Engineer: The target is UPF0235 protein UW35_C0005G0026, from candidate-phyla bacteria: MTRYTVTVKPKKSQSQVELIDRDHLIVSVKEPPVDGRANSGVIIALAKHFSISPNKINIVSGFTSRVKIVEIND
The starting antibody Fv is: VH: QITLKESGPTLVKPTQTLTLTCTFSGFSPDITDVLDSWIRQPPGKALEWLASIEWFDNKNYNPSLKSRLTVTKDTSKNQVVLTMTNMDPVDTATYYCARRLGPESVYWGQGTLVTVSS VL: DIQMTQSPSSLSTSVGDRVTITCRASQDVRSELAWYQQKPGKAPKLLIYDATSLQSGVASRFSGSGSGTDFTFTISSLQPEDVATYFCQQYHEFPYTFGQGTKLEIK

Structure prediction before any mutation:
Amino acid sequence: MTRYTVTVKPKKSQSQVELIDRDHLIVSVKEPPVDGRANSGVIIALAKHFSISPNKINIVSGFTSRVKIVEIND
Amino acid sequence: QITLKESGPTLVKPTQTLTLTCTFSGFSPDITDVLDSWIRQPPGKALEWLASIEWFDNKNYNPSLKSRLTVTKDTSKNQVVLTMTNMDPVDTATYYCARRLGPESVYWGQGTLVTVSS
Amino acid sequence: DIQMTQSPSSLSTSVGDRVTITCRASQDVRSELAWYQQKPGKAPKLLIYDATSLQSGVASRFSGSGSGTDFTFTISSLQPEDVATYFCQQYHEFPYTFGQGTKLEIK
């Protein structure tokens, strides 16, 4: 189980994940930040980045925030 | 109209397993990114969060009760199910389900009183 | 776990009075804090989200302030229909936690 701080950048032209230090990721998503819609985009981008199933990625803090704590259960 | 309805037994004997179902109505069939929670309130006491399940089936449990709780969902039936094992009279409470879509978008069921008779 | 400590536990005051209720979080929850109203036999009703934002359809006499660990809920002029229990909830991190509630009565 590994924890990352995730800073979400919504409304981008494409989804991407950038590691900016040992445990902090910048996740760009196409979805707007309203009503939690960016969360599925964040999870999908991280699943692709780590090559794991989306159900292994748990947002444990900041469900409604652009700054999240995510646990990876691989 | 948006509604959440808790269903299940209202009386349970000590040591039995409680199963509660929350049925969601009135949400868009395309809805995503929801966080569905079970919360309880003993008579005259504070609310206590029990468990949550999110869109991709990730689950979170109250650590003090984790060994007794299981939350699952069936999206084809628009249902979320809570199972709580080894019921005790101190577990007597009103049980609510709730759905959160964002900070301002929270929906609660009406609640169901579950009495655990000694 | 983040403990929410709410004060006072009960309050009796007059119609038209200003009501102030506080919540303290044991850890920083940023602004991820809600205020709820609950009447007997009813589910909680969201009044304030993100610490300071008024929910749509909620009267403007209700307000919230604070961030981090110290939060305040205010009713600027108490009305008879405001008799209820009020409580805060943090949704910053699991497990989500609630204040124990403030029972508000009119004397």
């Amino acid at each position: 189980m590994t924890r990352y701080t995730v800073t979400v950048k919504p409304k981008k032209s494409q989804s991407q994940v950038e590691l900016i230090d040992r445990d902090h990721l910048i996740v760009s998503v196409k979805e707007p930040p309203v009503d939690g819609r960016a969360n599925s985009g964040v999870i999908i981008a991280l699943a692709k980045h780590f090559s794991i199933s989306p159900n292994k990625i748990n947002i444990v803090s900041g469900f409604t925030s652009r700054v999240k704590i995510v646990e990876i259960n691989d | 109209q948006i509604t959440l309805k808790e269903s299940g037994p209202t009386l349970v004997k000590p040591t039995q397993t409680l199963t509660l179902t929350c049925t969601f109505s009135g949400f868009s069939p395309d809805i995503t990114d929801v966080l569905d929670s079970w919360i309880r309130q003993p008579p005259g006491k504070a609310l206590e969060w029990l468990a949550s399940i999110e869109w991709f089936d990730n689950k979170n449990y109250n650590p003090s009760l984790k060994s007794r709780l299981t939350v699952t969902k069936d999206t084809s039936k628009n249902q979320v199910v809570l199972t709580m094992t080894n019921m005790d009279p101190v577990d007597t409470a009103t049980y609510y389900c709730a759905r959160r879509l964002g900070p301002e978008s929270v929906y609660w069921g009406q609640g169901t009183l579950v009495t655990v008779s000694s | 776990d983040i403990q929410m400590t709410q004060s006072p536990s009960s309050l009796s005051t007059s119609v038209g009075d200003r009501v102030t209720i506080t919540c303290r979080a044991s850890q920083d929850v940023r602004s991820e804090l809600a205020w709820y109203q609950q009447k007997p036999g009813k589910a909680p009703k969201l009044l304030i989200y993100d610490a300071t934002s008024l929910q749509s359809g909620v009267a403007s006499r209700f307000s919230g302030s604070g961030s981090g660990t110290d939060f305040t809920f205010t009713i600027s002029s108490l009305q008879p229909e405001d008799v209820a229990t009020y409580f805060c909830q943090q949704y910053h991190e699991f497990p989500y936690t609630f204040g124990q509630g403030t029972k508000l009565e009119i004397k």
How does it sit?

Analyst: Structures and outcomes here are all computed predictions, untested by experiment. Numbering runs sequentially along each chain; H: and L: mark heavy and light residues, and target residues have no prefix. H:Phe56 rests against Ser40, Ile43, Ile44 and Pro54, while H:Asp33 hydrogen-bonds to Ser40. The backbones of L:His92 and L:Phe94 bond along Val60 to Gly62.

Engineer: What about phenylalanine in place of L:Tyr91, which lies against Thr64?

Analyst: Predicted affinity decreases sharply, and no reliable pose emerges. Only a hydroxyl is removed, and the contacts don't explain the loss.

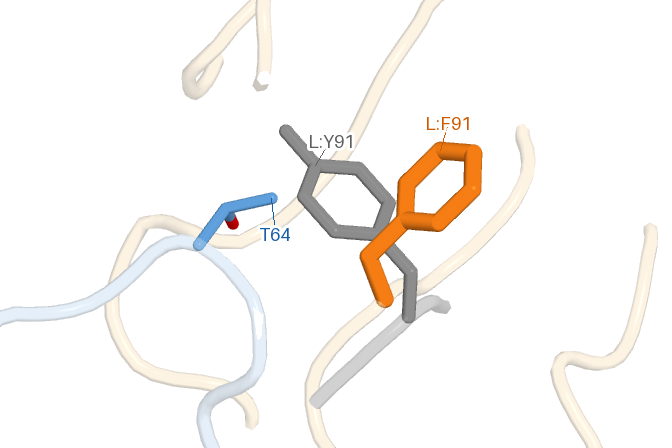
Phenylalanine (orange) in place of L:Tyr91 (gray), with target Thr64 (blue). The close-ups each come from a single predicted structure, whose polar contacts are dashed; a bond that most other predictions lack is treated as absent in the text.

Engineer: And that change together with methionine in place of H:Arg100 and tyrosine in place of L:Phe94?

Analyst: H:Arg100 grazes Phe63 and Thr64; L:Phe94 contacts Val60. Again predicted affinity decreases greatly, with no dependable pose. The L:91 change alone could account for that.

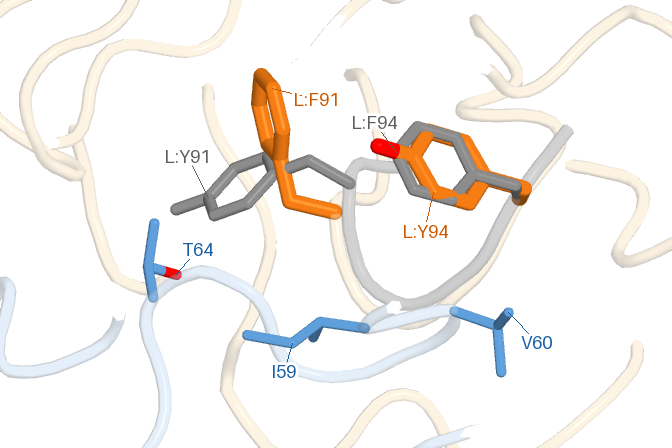
Tyrosine at L:94 and phenylalanine at L:91, with Ile59, Val60 and Thr64.

Engineer: Aspartate in place of H:Glu54, which brushes Ile43?

Analyst: Predicted affinity increases, making this variant the incumbent, the design that later changes build on. Aspartate brushes Ile43 and Phe63, and H:Asp33 gains contact with Asn39. A shorter acid may fit more easily beside those hydrophobic residues.

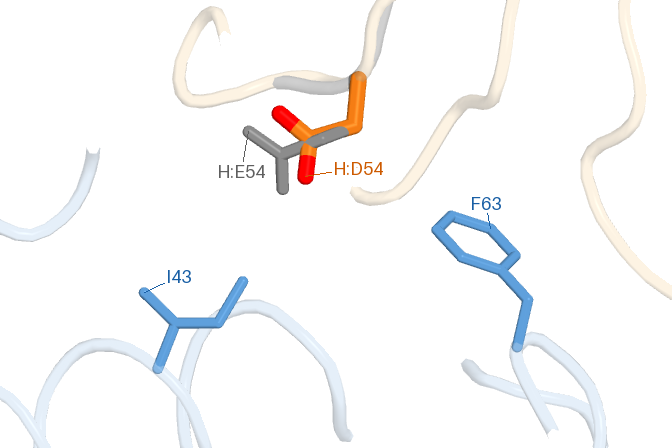
Aspartate at H:54, with Ile43 and Phe63.

Engineer: Tyrosines in place of H:Asn58, H:Asn60 and H:Pro103?

Analyst: The asparagines bond to Ile57's backbone and to Asn58, respectively; the proline meets Asp35 and Thr64. Predicted affinity decreases steeply. The pose is uncertain, but three large rings may crowd the interface.

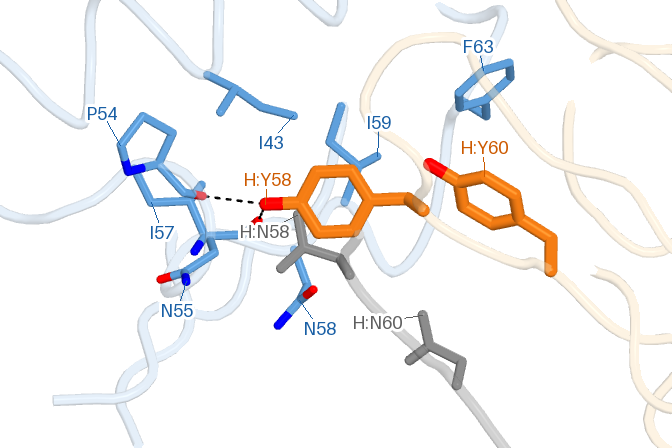
Tyrosines at H:58 and H:60, with Pro54, Asn55, Ile57 and Asn58.

Engineer: Serine in place of L:Thr52, phenylalanine in place of L:His92 and methionine in place of L:Phe94?

Analyst: L:Thr52 has no stable contact; the others hold Val60 to Gly62. There is a large decrease in predicted affinity. The backbone bonds survive, but packing against Val60 disappears, as does a bond from L:Arg30 to Ser65. Backbone pairing alone seems insufficient.

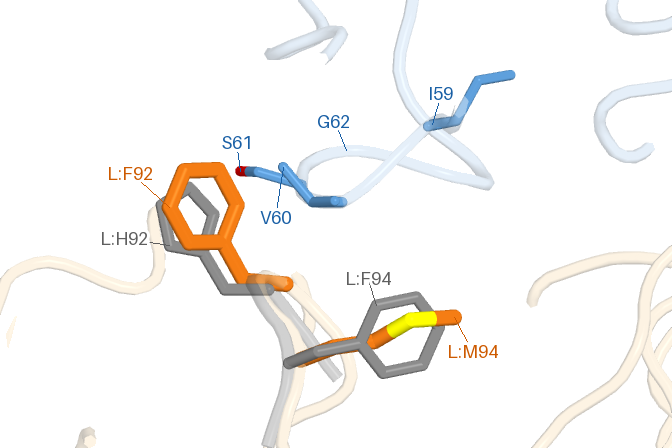
Phenylalanine at L:92 and methionine at L:94, with Val60, Ser61 and Gly62.

Engineer: Isoleucine in place of H:Phe56, histidine in place of H:Asn60 and tyrosine in place of L:Arg30?

Analyst: The originals respectively cover the Ile43 patch, bond to Asn58, and bond to Ser65 and Val67. Predicted affinity decreases heavily, leaving no trustworthy pose. Any of the three disturbed sites could be responsible.

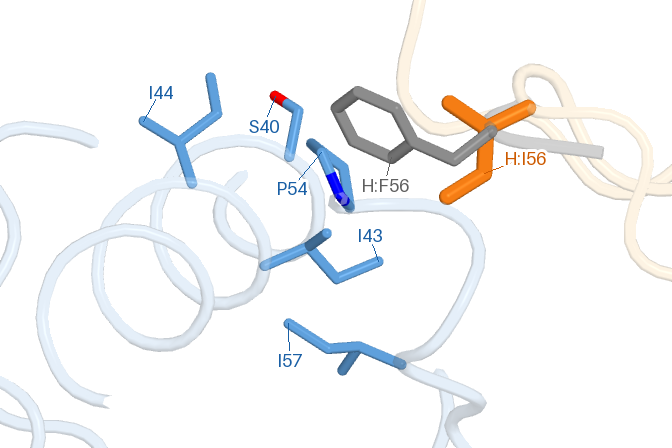
Isoleucine at H:56, with Ser40, Ile43, Ile44 and Pro54.

Engineer: Glutamate in place of H:Ser105, lysine in place of L:Ser31 and phenylalanine in place of L:Tyr96?

Analyst: Neither serine has a lasting contact, and the tyrosine skims Phe63. Predicted affinity increases, and all three changes join the incumbent. H:Glu105 forms a salt bridge with Arg37, while the other two make no steady contact. The charge pairing is a plausible cause, though it isn't isolated.

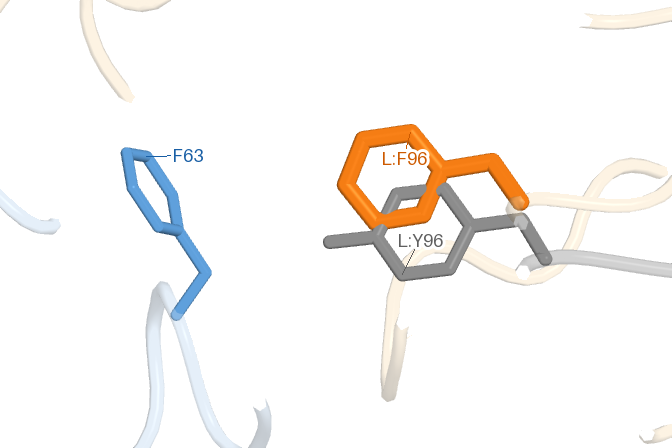
Phenylalanine at L:96, with Phe63.

Engineer: Alanine in place of H:Thr32, threonine in place of H:Asn60 and glutamine in place of L:His92?

Analyst: In the incumbent these bond to Ser40, to Asn58, and to Ser61 and Gly62. Predicted affinity decreases markedly. No convincing pose forms, perhaps because several hydrogen bonds are disrupted together.

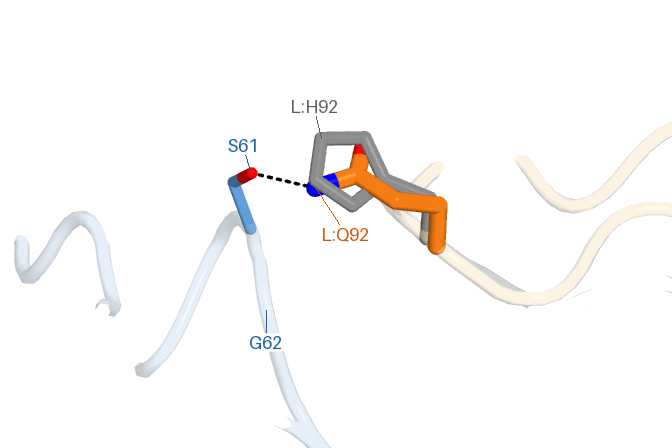
Glutamine at L:92, with Ser61 and Gly62.

Engineer: Glutamate in place of H:Trp55, methionine in place of H:Arg100 and tyrosine in place of L:Phe94?

Analyst: Only L:Phe94 has a steady partner, Val60. Predicted affinity increases, and this variant becomes the incumbent. H:Glu55 bonds to Ser40, H:Met100 grazes Thr64, and L:Tyr94 keeps Val60 while adding Phe63. H:Thr32 releases Ser40, but H:Asp33 gains a bond to Ala38's backbone. Both polar and aromatic contacts may contribute.

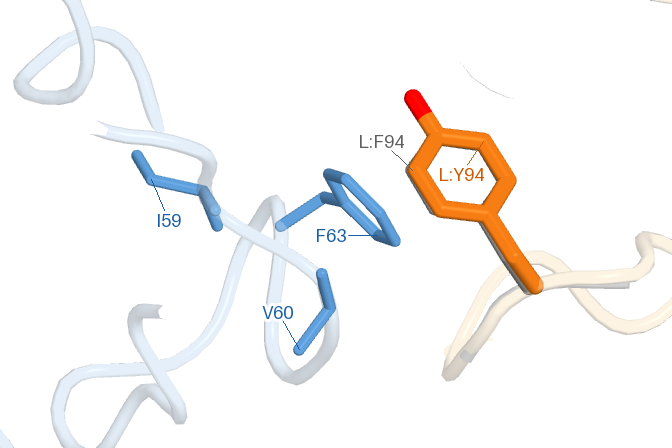
Tyrosine at L:94, with Ile59, Val60 and Phe63.

Engineer: Phenylalanine in place of H:Leu101, tyrosine in place of L:His92 and methionine in place of L:Tyr94?

Analyst: The leucine skims Arg37; the other two span Val60 to Phe63. A steep decrease in predicted affinity follows. L:Tyr92 loses the Ser61 bonds, L:Met94 scarcely reaches Val60, and H:Asp33 loses bonds too. Both chains' grips appear to loosen.

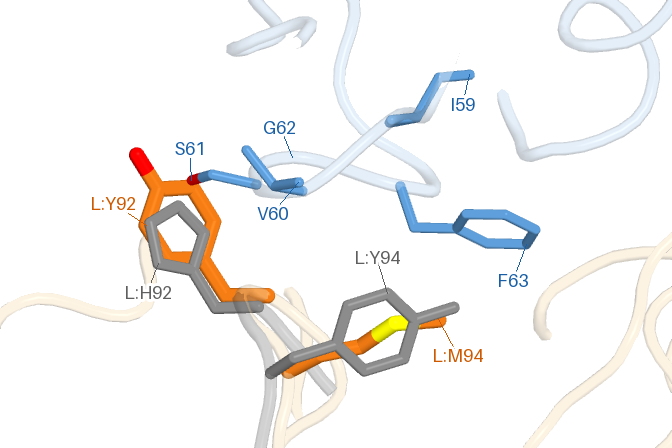
Tyrosine at L:92 and methionine at L:94, with Val60 through Phe63.

Engineer: Histidine in place of H:Pro103, aspartate in place of H:Glu105 and serine in place of L:His92?

Analyst: The proline touches Asp35 and Thr64, the glutamate pairs with Arg37, and the histidine holds Ser61 and Gly62. Predicted affinity decreases sharply. H:His103 lies against Phe63 and Thr64, L:Ser92 keeps only backbone bonds, and the H:105 salt bridge vanishes, possibly because aspartate is too short.

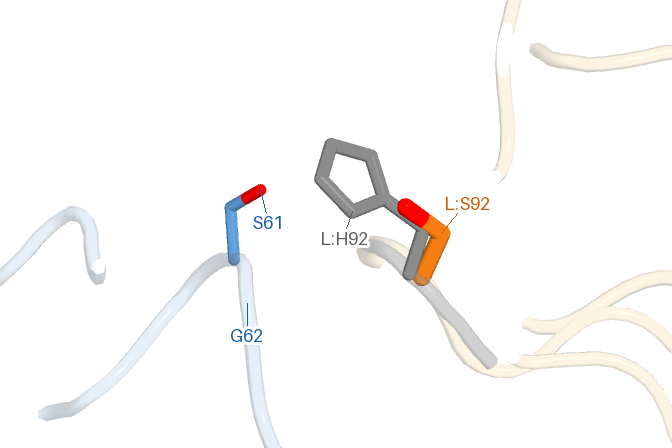
Serine at L:92, with Ser61 and Gly62.

Engineer: Methionines in place of H:Phe56 and H:Asn58, with tryptophan in place of L:Glu93?

Analyst: H:Phe56 covers the Ile43 patch, H:Asn58 bonds to the Pro54 and Ile57 backbones, and L:Glu93 touches Ser61. Predicted affinity decreases greatly. All three replacements lie against the target, but H:Met58 lacks the asparagine's hydrogen bonds, which extra packing may not replace.

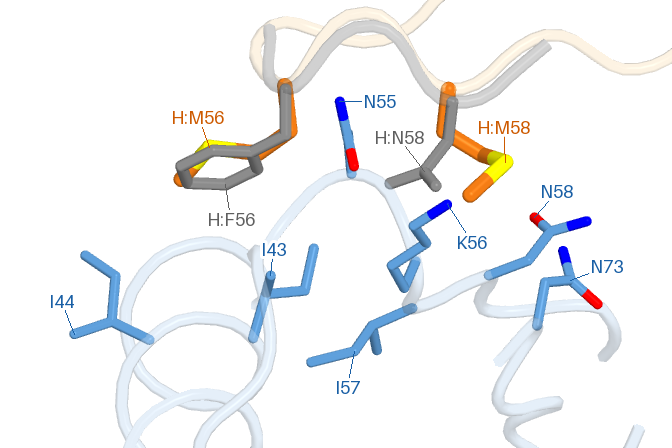
Methionines at H:56 and H:58, with Ile43, Ile44 and Asn55 through Asn58.

Engineer: Valine in place of L:Glu32?

Analyst: That glutamate hydrogen-bonds along the loop from Phe63 to Ser65. With valine, predicted affinity decreases. It only brushes Thr64 and Ser65, and H:Asp33 also loses bonds. The loop probably favors a polar partner with enough reach.

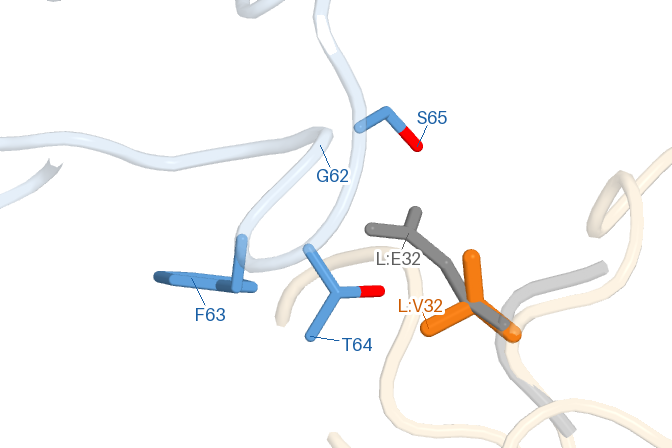
Valine at L:32, with Gly62 through Ser65.

Engineer: Isoleucine in place of H:Met100, phenylalanine in place of L:Arg30 and aspartate in place of L:His92?

Analyst: The methionine grazes Thr64, the arginine bonds to Val67's backbone, and the histidine to Ser61 and Gly62. The decrease in predicted affinity is large. Without a reliable pose, lost polar contacts are only a guess at the cause.

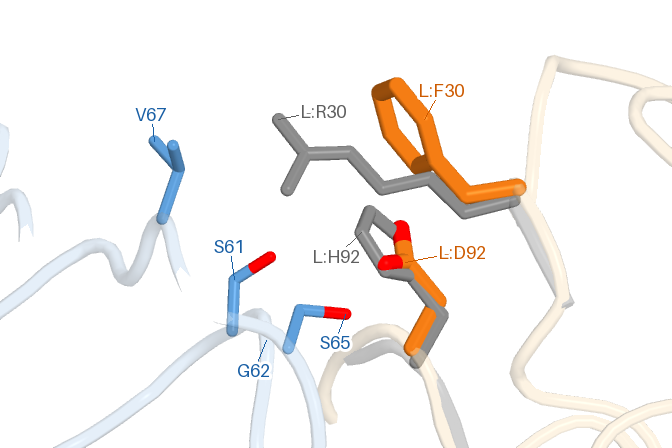
Aspartate at L:92 and phenylalanine at L:30, overlaid on the incumbent's pose, with Ser61, Gly62, Ser65 and Val67.

Engineer: What does phenylalanine in place of L:Tyr91 do in this incumbent?

Analyst: Here the tyrosine only skims Phe63 and Thr64. Predicted affinity is essentially unchanged, so the incumbent stays. Phenylalanine rests against Thr64. Given its earlier cost, this change seems to depend on the surrounding interface.

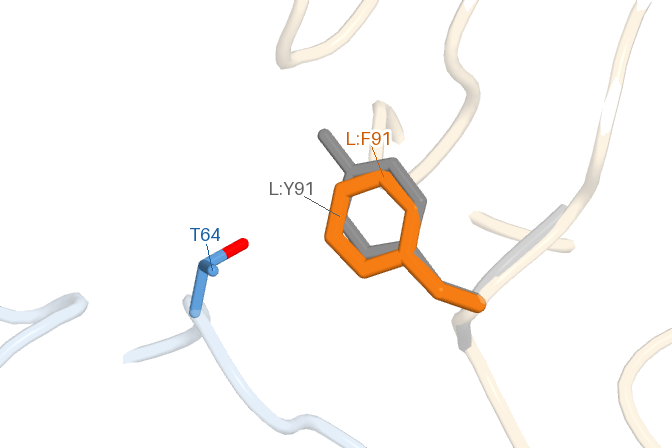
Phenylalanine at L:91, with Thr64.

Engineer: Arginine in place of H:Asp33, methionine in place of H:Phe56 and leucine in place of L:Glu93?

Analyst: The aspartate touches Arg37 and bonds to the backbone from Ala38 to Ser40; the others meet the Ile43 patch and Ser61. Predicted affinity decreases severely, with no credible pose. Aspartate suits the exposed amides at a helix's start, whereas arginine could repel Arg37, though the other changes may share the blame.

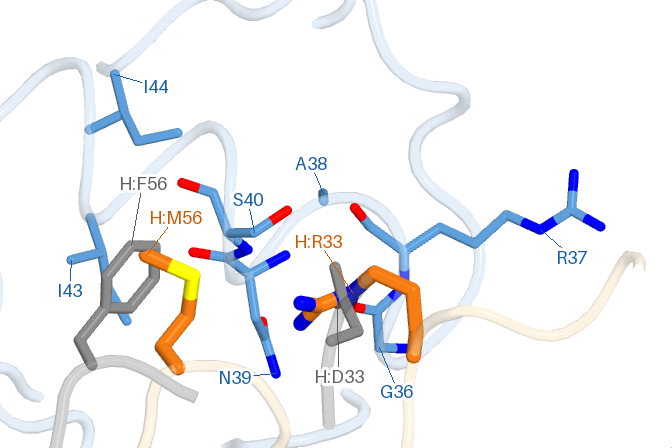
Arginine at H:33 and methionine at H:56, with Arg37 through Ser40, Ile43 and Ile44.

Engineer: Which design is best overall?

Analyst: The incumbent, with a confidently modelled interface and predicted affinity far above the start: VH: QITLKESGPTLVKPTQTLTLTCTFSGFSPDITDVLDSWIRQPPGKALEWLASIDEFDNKNYNPSLKSRLTVTKDTSKNQVVLTMTNMDPVDTATYYCARMLGPEEVYWGQGTLVTVSS VL: DIQMTQSPSSLSTSVGDRVTITCRASQDVRKELAWYQQKPGKAPKLLIYDATSLQSGVASRFSGSGSGTDFTFTISSLQPEDVATYFCQQYHEYPFTFGQGTKLEIK
It carries H:Asp54, H:Glu55, H:Met100, H:Glu105, L:Lys31, L:Tyr94 and L:Phe96.

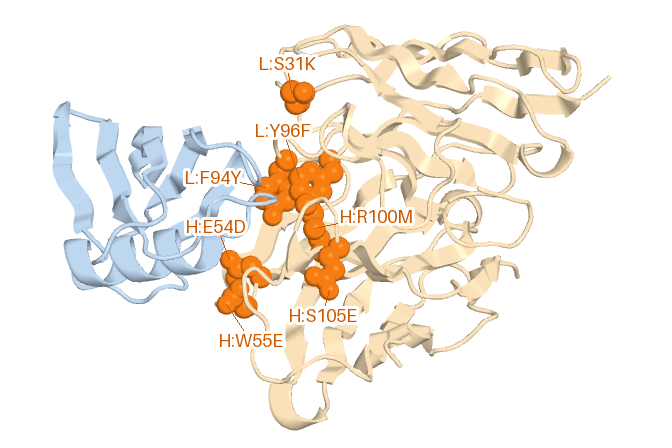
The final complex, target pale blue and binder pale orange, with changed side chains as orange spheres.

Engineer: What does this target want from a binder?

Analyst: The predictions favor acids around Arg37 and the helix start: H:Asp33 and H:Glu55 for hydrogen bonds, H:Glu104 and H:Glu105 for salt bridges. They favor an aromatic at H:56 over Ile43 and Ile44, with asparagines at H:58 and H:60 bonding to the neighboring loop and strand. Along Val60 to Val67, they favor a ring at L:94, histidine at L:92, glutamate at L:32 and arginine at L:30.

They disfavor trading those hydrogen-bonding side chains for hydrophobic bulk, shortening H:Glu105, or placing a positive charge at H:33. Among these preferences, only the one at L:32 rests on a single change; the others are inferred from contacts and combined changes.